# Swapping side chains in a minibinder against YabP

The target is the sporulation protein YabP from Lachnospiraceae.

Target sequence: MQHRFVLEKRSRGQVSGVKDVRSFDEKVILLATEEGQITIKGEGLHVNLLDLEKGEVELSGKVDSVVYGERKGSGRKNESLMKRLFQ

Starting minibinder: MVRIEIYDEDGEEESIWEFSEDIYVGNIIFKVKDKKLSYKGTVYENGKEVEVDKENVKDGDIIDINDFKFKIKFLN

Predicted structure:
């Protein structure tokens, strides 16, 4: 899955190439992607949809920053949590 | 706002979710209202699609899905 991050009006985001969801709350969303871990910071953030088969996440809220970290930051022993949990 | 802490069968924390509005995860919708959580949809268990439908999940409850434990906490 190719990773893309599309942000419209700084308030709606669509993320592909998502391997796992580390955590999220109204201020910080942490995703593991094919291109590394993404830290998304903002206010009033909401994860609207997690599509585990397509590796896609839809989010909304006011986005202040998107920061990429280590490409291999997920040191989990198992396959994606979302795949193990819902597939 | 609800906070869900997800633990695997060995008790290790795998993920933390915090949300105040409904969220779709896979084929499940989680709904939050009046300090109660409900969820409905399908999951796969042992390679078979299984329907889930749970209502009135409250603060302090623990939900079991596919050997994961979801610990439910309601925040202000």
């Amino acid at each position: 899955m190719q990773h893309r991050f599309v942000l419209e009006k700084r308030s709606r985001g669509q993320v592909s190439g998502v391997k796992d969801v580390r955590s999220f709350d109204e201020k910080v969303i942490l995703l593991a992607t094919e291109e590394g871990q993404i830290t998304i910071k903002g206010e009033g953030l909401h994860v609207n949809l997690l599509d585990l088969e397509k590796g896609e996440v839809e989010l909304s809220g006011k986005v202040d920053s998107v920061v990429y970290g280590e490409r291999k930051g997920s040191g989990r022993k198992n396959e994606s949590l979302m795949k193990r949990l819902f597939q | 706002m609800v906070r869900i802490e997800i633990y695997d069968e060995d008790g290790e924390e795998e993920s933390i979710w915090e949300f105040s509005e409904d969220i779709y995860v896979g084929n499940i919708i989680f709904k939050v209202k009046d300090k109660k959580l409900s969820y409905k949809g399908t999951v796969y268990e042992n390679g078979k699609e299984v329907e889930v439908d749970k209502e009135n999940v409250k603060d302090g409850d623990i939900i079991d899905i596919n050997d994961f434990k979801f610990k439910i906490k309601f925040l202000n």

All structures and binding effects described here are computed, not measured.

## Trial 1: Phe19Asn

Phe19Asn is strongly disfavored by the calculation. In the starting design, Phe19 sits on the binder's second strand and rests against target Phe24. With asparagine there, the model cannot place the binder reliably. A small polar amide is probably a poor substitute for a ring beside an aromatic partner.

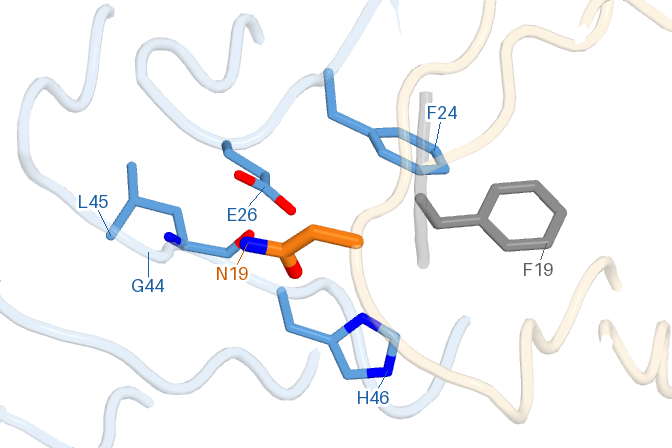
Phe19Asn overlaid on the parent's pose near target Phe24 and His46, with the old side chain gray, the new one orange and target residues blue. Only one of the repeated predictions is pictured each time, with dashes for its possible hydrogen bonds; the description keeps to bonds found in a majority of the models.

## Trial 2: Glu14Asn and Phe19Met

The calculation favors Glu14Asn with Phe19Met. Glu14, on the second strand, forms salt bridges with target Arg76 and Arg84 and touches Leu81, whereas Asn14 only grazes Val21, Arg22 and Leu81. Met19 keeps the contact with target Phe24 and also reaches His46, perhaps because it is flexible as well as nonpolar.

Neither swap can take the credit alone, but the salt bridges appear dispensable. Both swaps enter the parent sequence, the best design so far and the basis for the next trial.

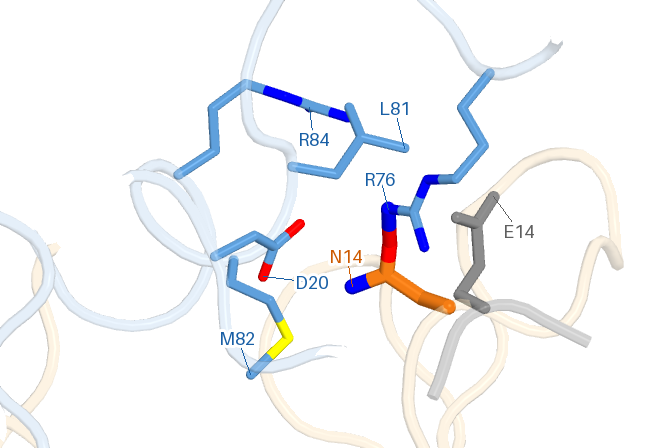
Glu14Asn with target Arg76, Leu81 and Arg84.

## Trial 3: Ile16Leu and Phe68Tyr

Together, Ile16Leu and Phe68Tyr are heavily disfavored. Leu16 preserves the backbone hydrogen bonds from the binder's second strand to target Arg22 and Phe24. The visible loss is on the eighth strand, where Phe68 lies against Leu81 and Leu85 of the target's helix and Tyr68 finds no lasting contact. A hydroxyl may be unwelcome among leucines, though the swap at 16 could also contribute.

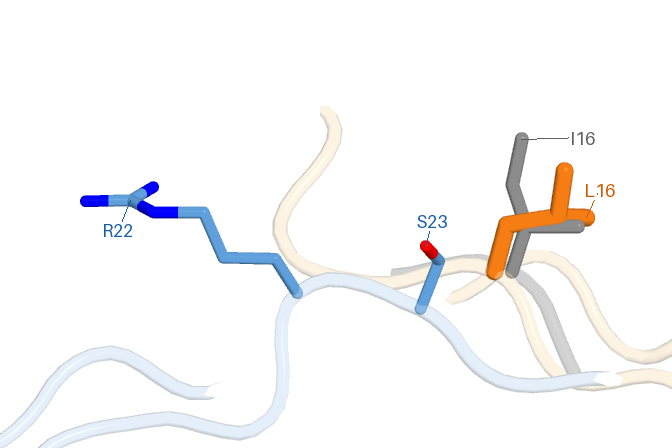
Ile16Leu with target Arg22 and Ser23.

## Trial 4: Ile16Phe and Asp67Ser

Ile16Phe with Asp67Ser is also disfavored by a wide margin. Phe16 lies against target Ser23, Phe24, Asp25 and Val28, and keeps its backbone pairing with Phe24, but bonds to Ser23 in place of Arg22. Loop position 67 has no stable target contact in either form.

Elsewhere, binder Arg3 gains a salt bridge to target Asp25, while binder Met19 and Glu21 lose target His46. The interface seems to shift, and its new contacts do not compensate.

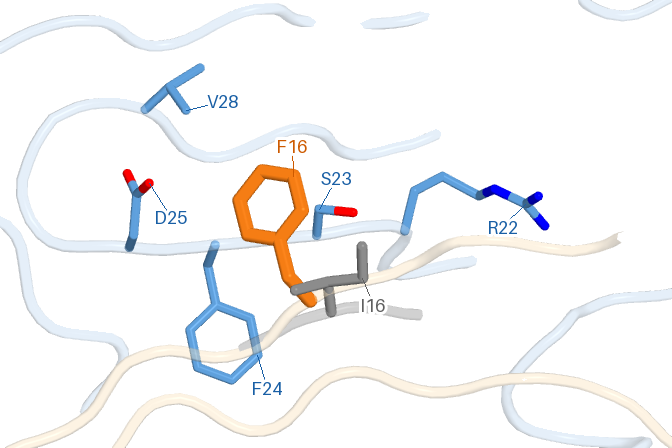
Ile16Phe with target Arg22, Ser23, Phe24, Asp25 and Val28.

## Trial 5: Asp22Gln and Ile23His

The calculation strongly disfavors Asp22Gln with Ile23His and yields no trustworthy complex. In the parent sequence, loop residue Asp22 hydrogen-bonds through its backbone to target His46, and Ile23, on the third strand, nestles against target Phe24 and Val47. A polar histidine plausibly suits those greasy neighbors badly, but its effect is not separated from the glutamine's.

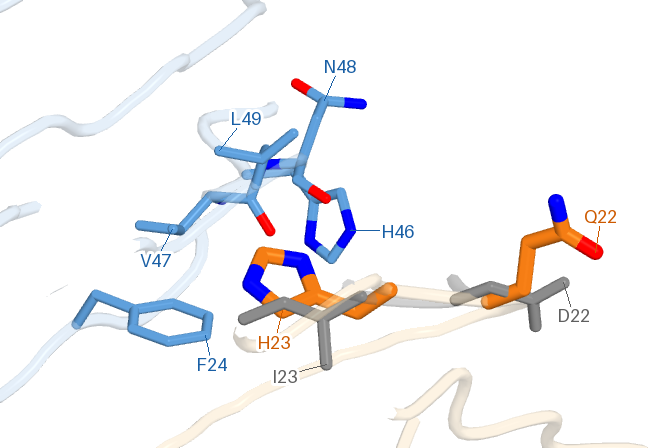
Ile23His and Asp22Gln overlaid on the parent's pose near target Phe24, His46 and Val47.

## Trial 6: Asn14Ser and Phe68Val

Combining Asn14Ser and Phe68Val is sharply disfavored, and the binder's placement becomes uncertain. Asn14 has only glancing contacts to lose, while Phe68 covers target Leu81 and Leu85. Valine is hydrophobic but much shorter, so it may fail to reach the helix. That makes it the likelier culprit, though it is not tested alone.

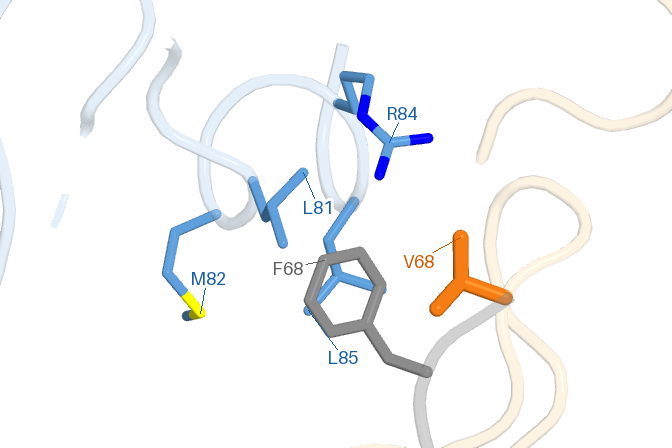
Phe68Val overlaid on the parent's pose near target Leu81 and Leu85.

## Trial 7: Glu18Tyr and Glu21Asp

Glu18Tyr with Glu21Asp is strongly disfavored, with no dependable binding geometry. Binder Glu18 pairs its backbone with target Phe24 and sits close to Asp25, another negative charge. Loop residue Glu21 touches target His46. Tyrosine would remove the apparent repulsion but add bulk, and aspartate would shorten the loop side chain. The old contacts do not reveal which matters.

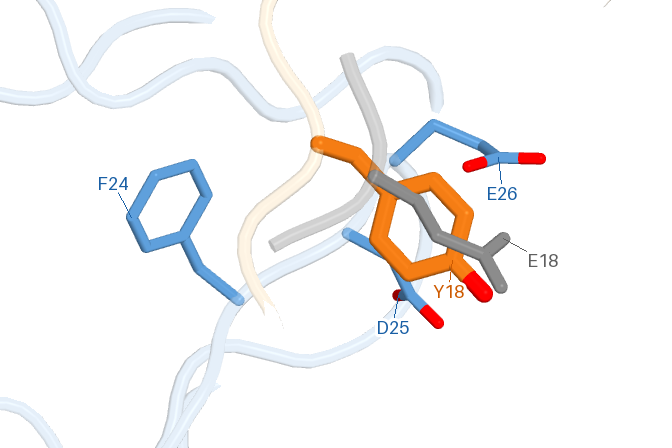
Glu18Tyr with target Phe24, Asp25 and Glu26.

## Trial 8: Glu21Thr and Gly26Val

The pair Glu21Thr and Gly26Val is heavily disfavored, and the model settles on no clear arrangement. Besides altering the residue next to target His46, it replaces a loop glycine whose backbone hydrogen-bonds with that of target Leu50. Glycine can adopt backbone angles that valine cannot, so lost pairing is one possible cause.

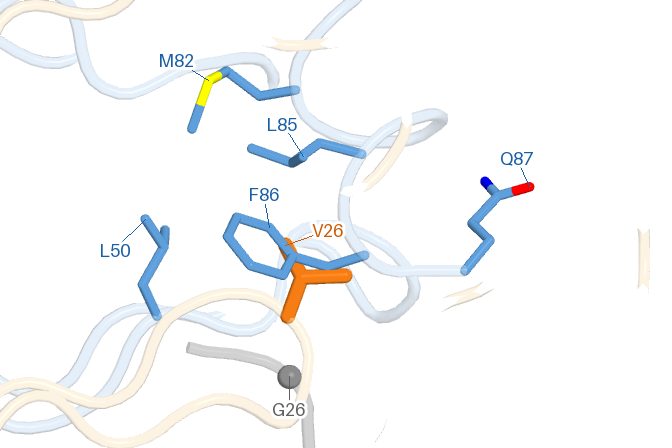
Gly26Val overlaid on the parent's pose near target Leu50 and Phe86.

## Trial 9: Glu21Lys

Glu21Lys is favored by the calculation. Lysine touches target His46 just as glutamate does, so the contacts do not explain the gain. Reversing the charge might help an acidic stretch of the binder approach a target surface carrying Asp25 and Glu26, but no new salt bridge appears. Lys21 joins the parent sequence.

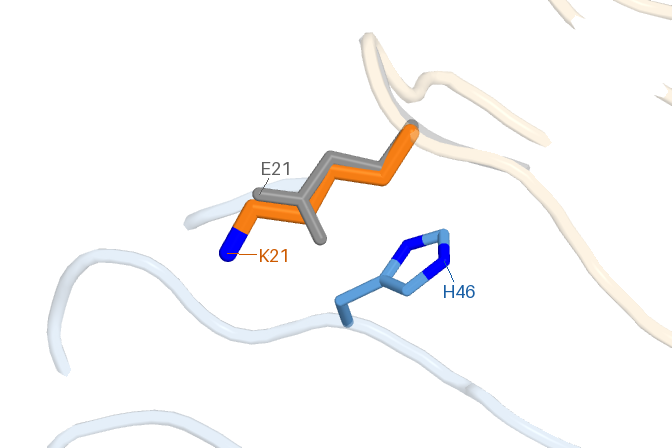
Glu21Lys with target His46.

## Trial 10: Ile23Phe and Tyr24Phe

Ile23Phe with Tyr24Phe is strongly disfavored, leaving the docking unresolved. Both are on the binder's third strand. Ile23 meets target Phe24 and Val47, while Tyr24 pairs its backbone with target Asn48 and Leu50 and leans on Leu49. One swap adds bulk and the other removes a hydroxyl, and this trial cannot divide the blame.

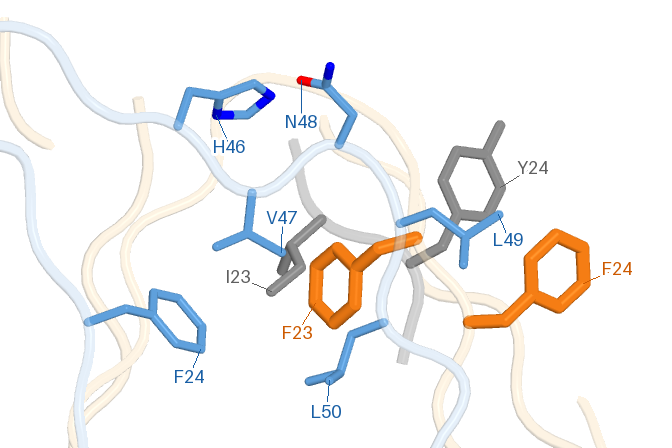
Tyr24Phe and Ile23Phe with target Phe24, Val47, Asn48, Leu49 and Leu50.

## Trial 11: Glu12Asp and Asn14Thr

The calculation is essentially indifferent to Glu12Asp with Asn14Thr. Loop residue Glu12 has no persistent partner, whereas Asp12 forms a salt bridge with target Lys77. Thr14 touches target Leu81, as Asn14 does in the current parent sequence. Salt bridges near an interface's edge compete with water and often add little. Neither swap is kept.

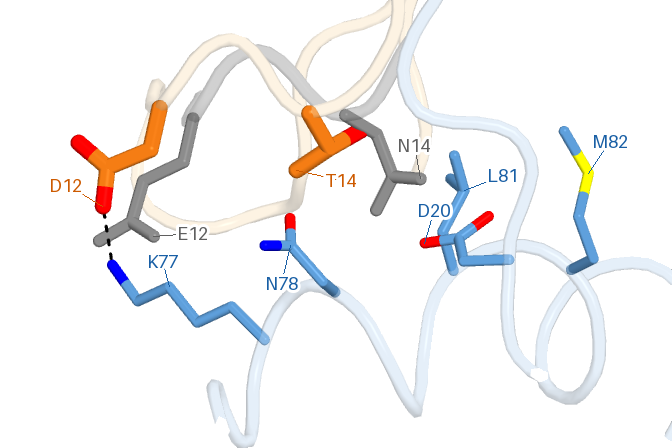
Asn14Thr and Glu12Asp with target Lys77 and Leu81.

## Trial 12: Ile23Phe

On its own, Ile23Phe is disfavored by a large margin. The ring loses isoleucine's contact with target Phe24 and only skims His46, Val47 and Asn48. Binder Asn14 also lets go of target Leu81, although binder Glu13 and Ser20 gain polar links to target Arg84 and Glu26. With these surroundings, the larger side chain apparently cannot seat itself.

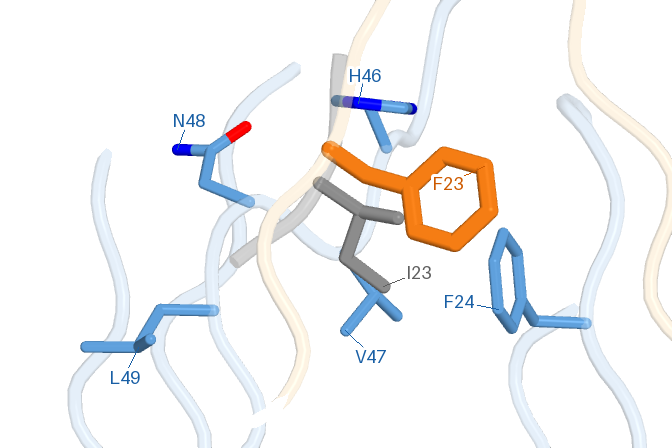
Ile23Phe with target Phe24, His46, Val47 and Asn48.

## Trial 13: Asp22Ile and Val25Ser

The calculation strongly disfavors Asp22Ile with Val25Ser and cannot position the binder with confidence. Val25, on the third strand, fits against target Leu50 and Phe86, where serine would offer less nonpolar surface. Isoleucine at 22 could also disturb the loop's backbone bond to target His46. Either might account for the drop.

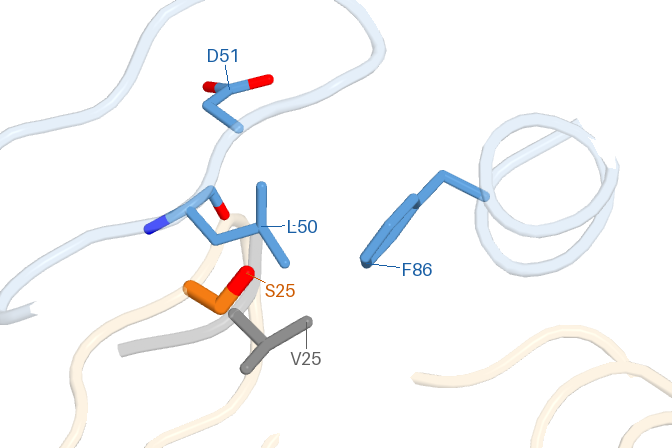
Val25Ser overlaid on the parent's pose near target Leu50 and Phe86.

## Trial 14: Met19Tyr

Met19Tyr is heavily disfavored and gives no reliable model of the complex. Met19 lies against target Phe24 and His46. The starting design accommodates phenylalanine here, so a ring alone is unlikely to be the problem. Together with the asparagine result, this suggests that the site resists polar groups, including tyrosine's hydroxyl.

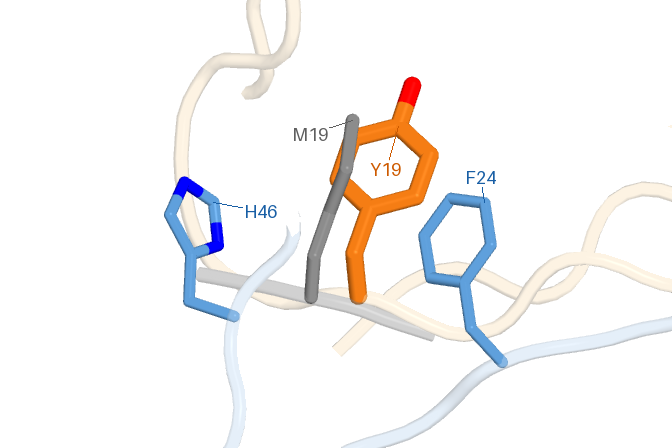
Met19Tyr with target Phe24 and His46.

## Trial 15: Ser15Leu and Ile23Phe

Ser15Leu with Ile23Phe is favored by the calculation. On the second strand, Ser15 hydrogen-bonds to the backbone of target Val21 and Arg22. Leu15 trades those bonds for side-chain contact with Arg22, Leu81 and Met82. Phe23 now keeps target Phe24 and Val47 and extends to Asn48, Leu49, Leu50 and Met82. Binder Ile6 and Glu13 also reach the target's helix, and Asn14 exchanges its Leu81 contact for a backbone bond to Arg22.

Leu15 is the only difference from trial 12, so it turns a costly swap into part of a gain. It may position the target's helix so that the ring fits, as both new residues touch Met82. Whether Leu15 would help without Phe23 is untested. Both enter the parent sequence.

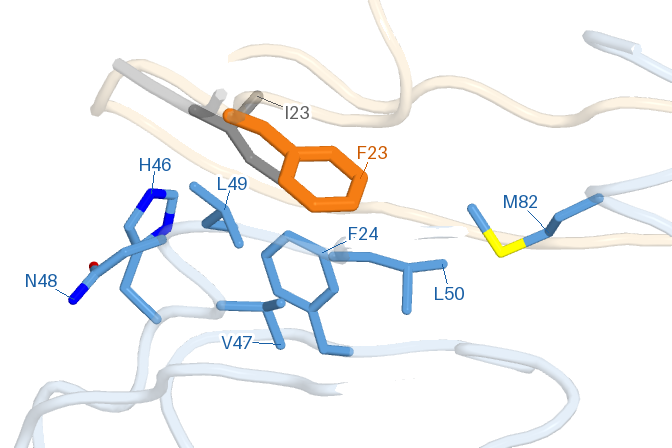
Ile23Phe with target Phe24, Val47, Leu49, Leu50 and Met82.

## Trial 16: Trp17Tyr and Phe68Asp

Trp17Tyr with Phe68Asp is sharply disfavored, and no credible docking emerges. Trp17, on the second strand, hydrogen-bonds to the backbone of target Val21 and contacts Ser23, Phe24, Met82 and Phe86. Tyrosine would cover less of that surface. Asp68 would put a charge where phenylalanine meets target Leu81, Arg84 and Leu85. Both plausibly erode the nonpolar core.

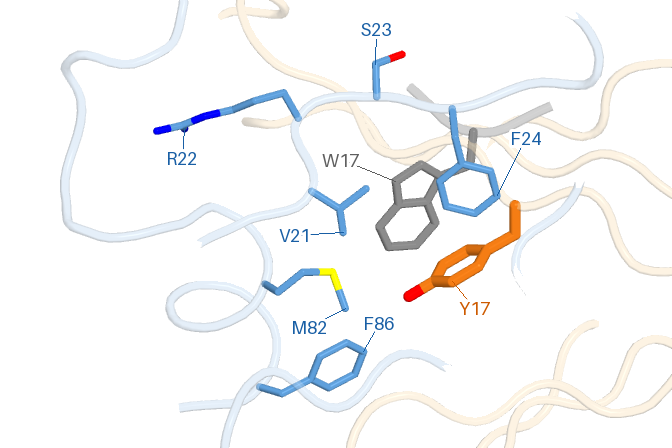
Trp17Tyr with target Val21, Phe24, Met82 and Phe86.

## Trial 17: Ile16Leu and Lys21Tyr

The calculation strongly disfavors Ile16Leu with Lys21Tyr, leaving the binding mode in doubt. Ile16 pairs with target Arg22 and Phe24, and leucine is generally less inclined to form strands. Tyrosine removes the lysine beside target His46 that helped in trial 9. Leu16 has now appeared in two disfavored designs, but never alone.

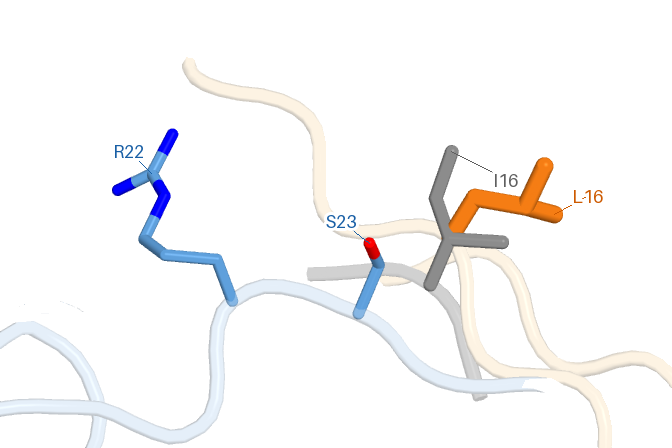
Ile16Leu overlaid on the parent's pose near target Arg22 and Ser23.

## Trial 18: Asp8Phe and Val43Arg

Asp8Phe with Val43Arg is disfavored by a wide margin, and the complex is too uncertain to interpret. Loop residue Asp8 merely brushes target Arg84, while Val43, on the fifth strand, sits against target Phe86. A long, charged arginine may fit poorly in valine's place, although the new ring at 8 could also hurt.

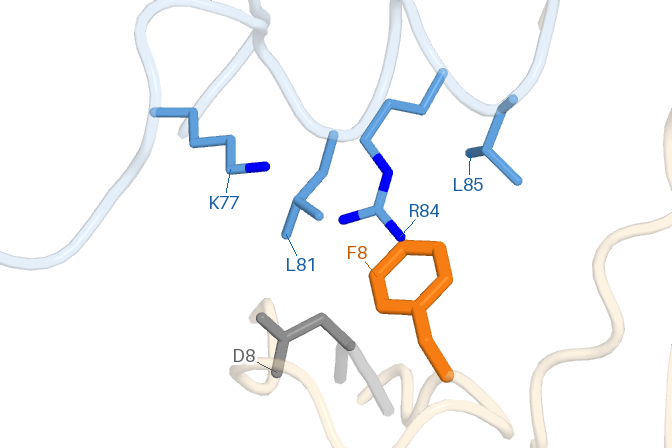
Asp8Phe with target Lys77, Leu81, Arg84 and Leu85.

## Trial 19: Val25Met

Val25Met is strongly disfavored, with no well-defined placement of the binder. In the parent sequence, Val25 is surrounded by target Leu50, Leu52, Met82 and Phe86. Methionine is nonpolar too, so shape is the likelier issue: a longer, unbranched chain may crowd a space that compact valine fills.

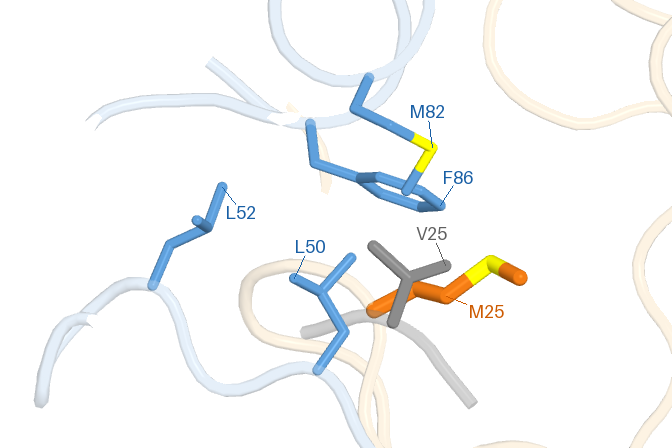
Val25Met with target Leu50, Leu52, Met82 and Phe86.

## The resulting design

The best design is the one from trial 15, carrying Glu14Asn, Ser15Leu, Phe19Met, Glu21Lys and Ile23Phe. The calculation strongly favors it over the starting design and models its interface with confidence.

Final minibinder: MVRIEIYDEDGEENLIWEMSKDFYVGNIIFKVKDKKLSYKGTVYENGKEVEVDKENVKDGDIIDINDFKFKIKFLN

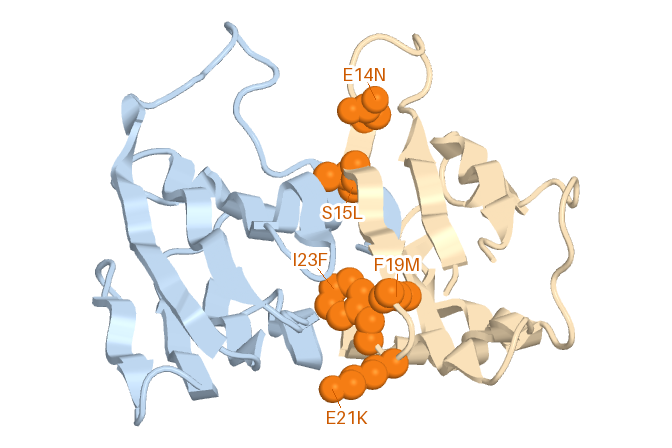
The final complex, with the target pale blue, the binder pale orange and side chains that differ from the start shown as orange spheres.

## What YabP wants from a binder

The predictions favor a binder that pairs with two target strands. Binder Ile16 and Glu18 make backbone bonds with target Arg22 and Phe24, while binder Tyr24 and Gly26 do so with target Asn48 and Leu50.

Around that framework, they favor well-fitted nonpolar side chains. Binder Trp17 spans target Phe24, Met82 and Phe86. Position 19 takes methionine or phenylalanine, and position 25 suits compact valine. Phenylalanine at 23 is favored with leucine at 15, but not with serine there. Binder Phe68, Ile6, Ile65 and Phe70 cover target Leu85, while Ile28, Phe30 and Val43 meet target Phe86. At binder position 21, beside target His46, lysine is preferred to glutamate.

The predictions argue against polar groups at 19 and the longer methionine at 25. Designs replacing Ile16, Asp22 or Phe68 also fare badly, though always alongside another swap. Added salt bridges bring no evident reward, and the modelled interface appears to depend more on backbone pairing and a closely fitted hydrophobic core.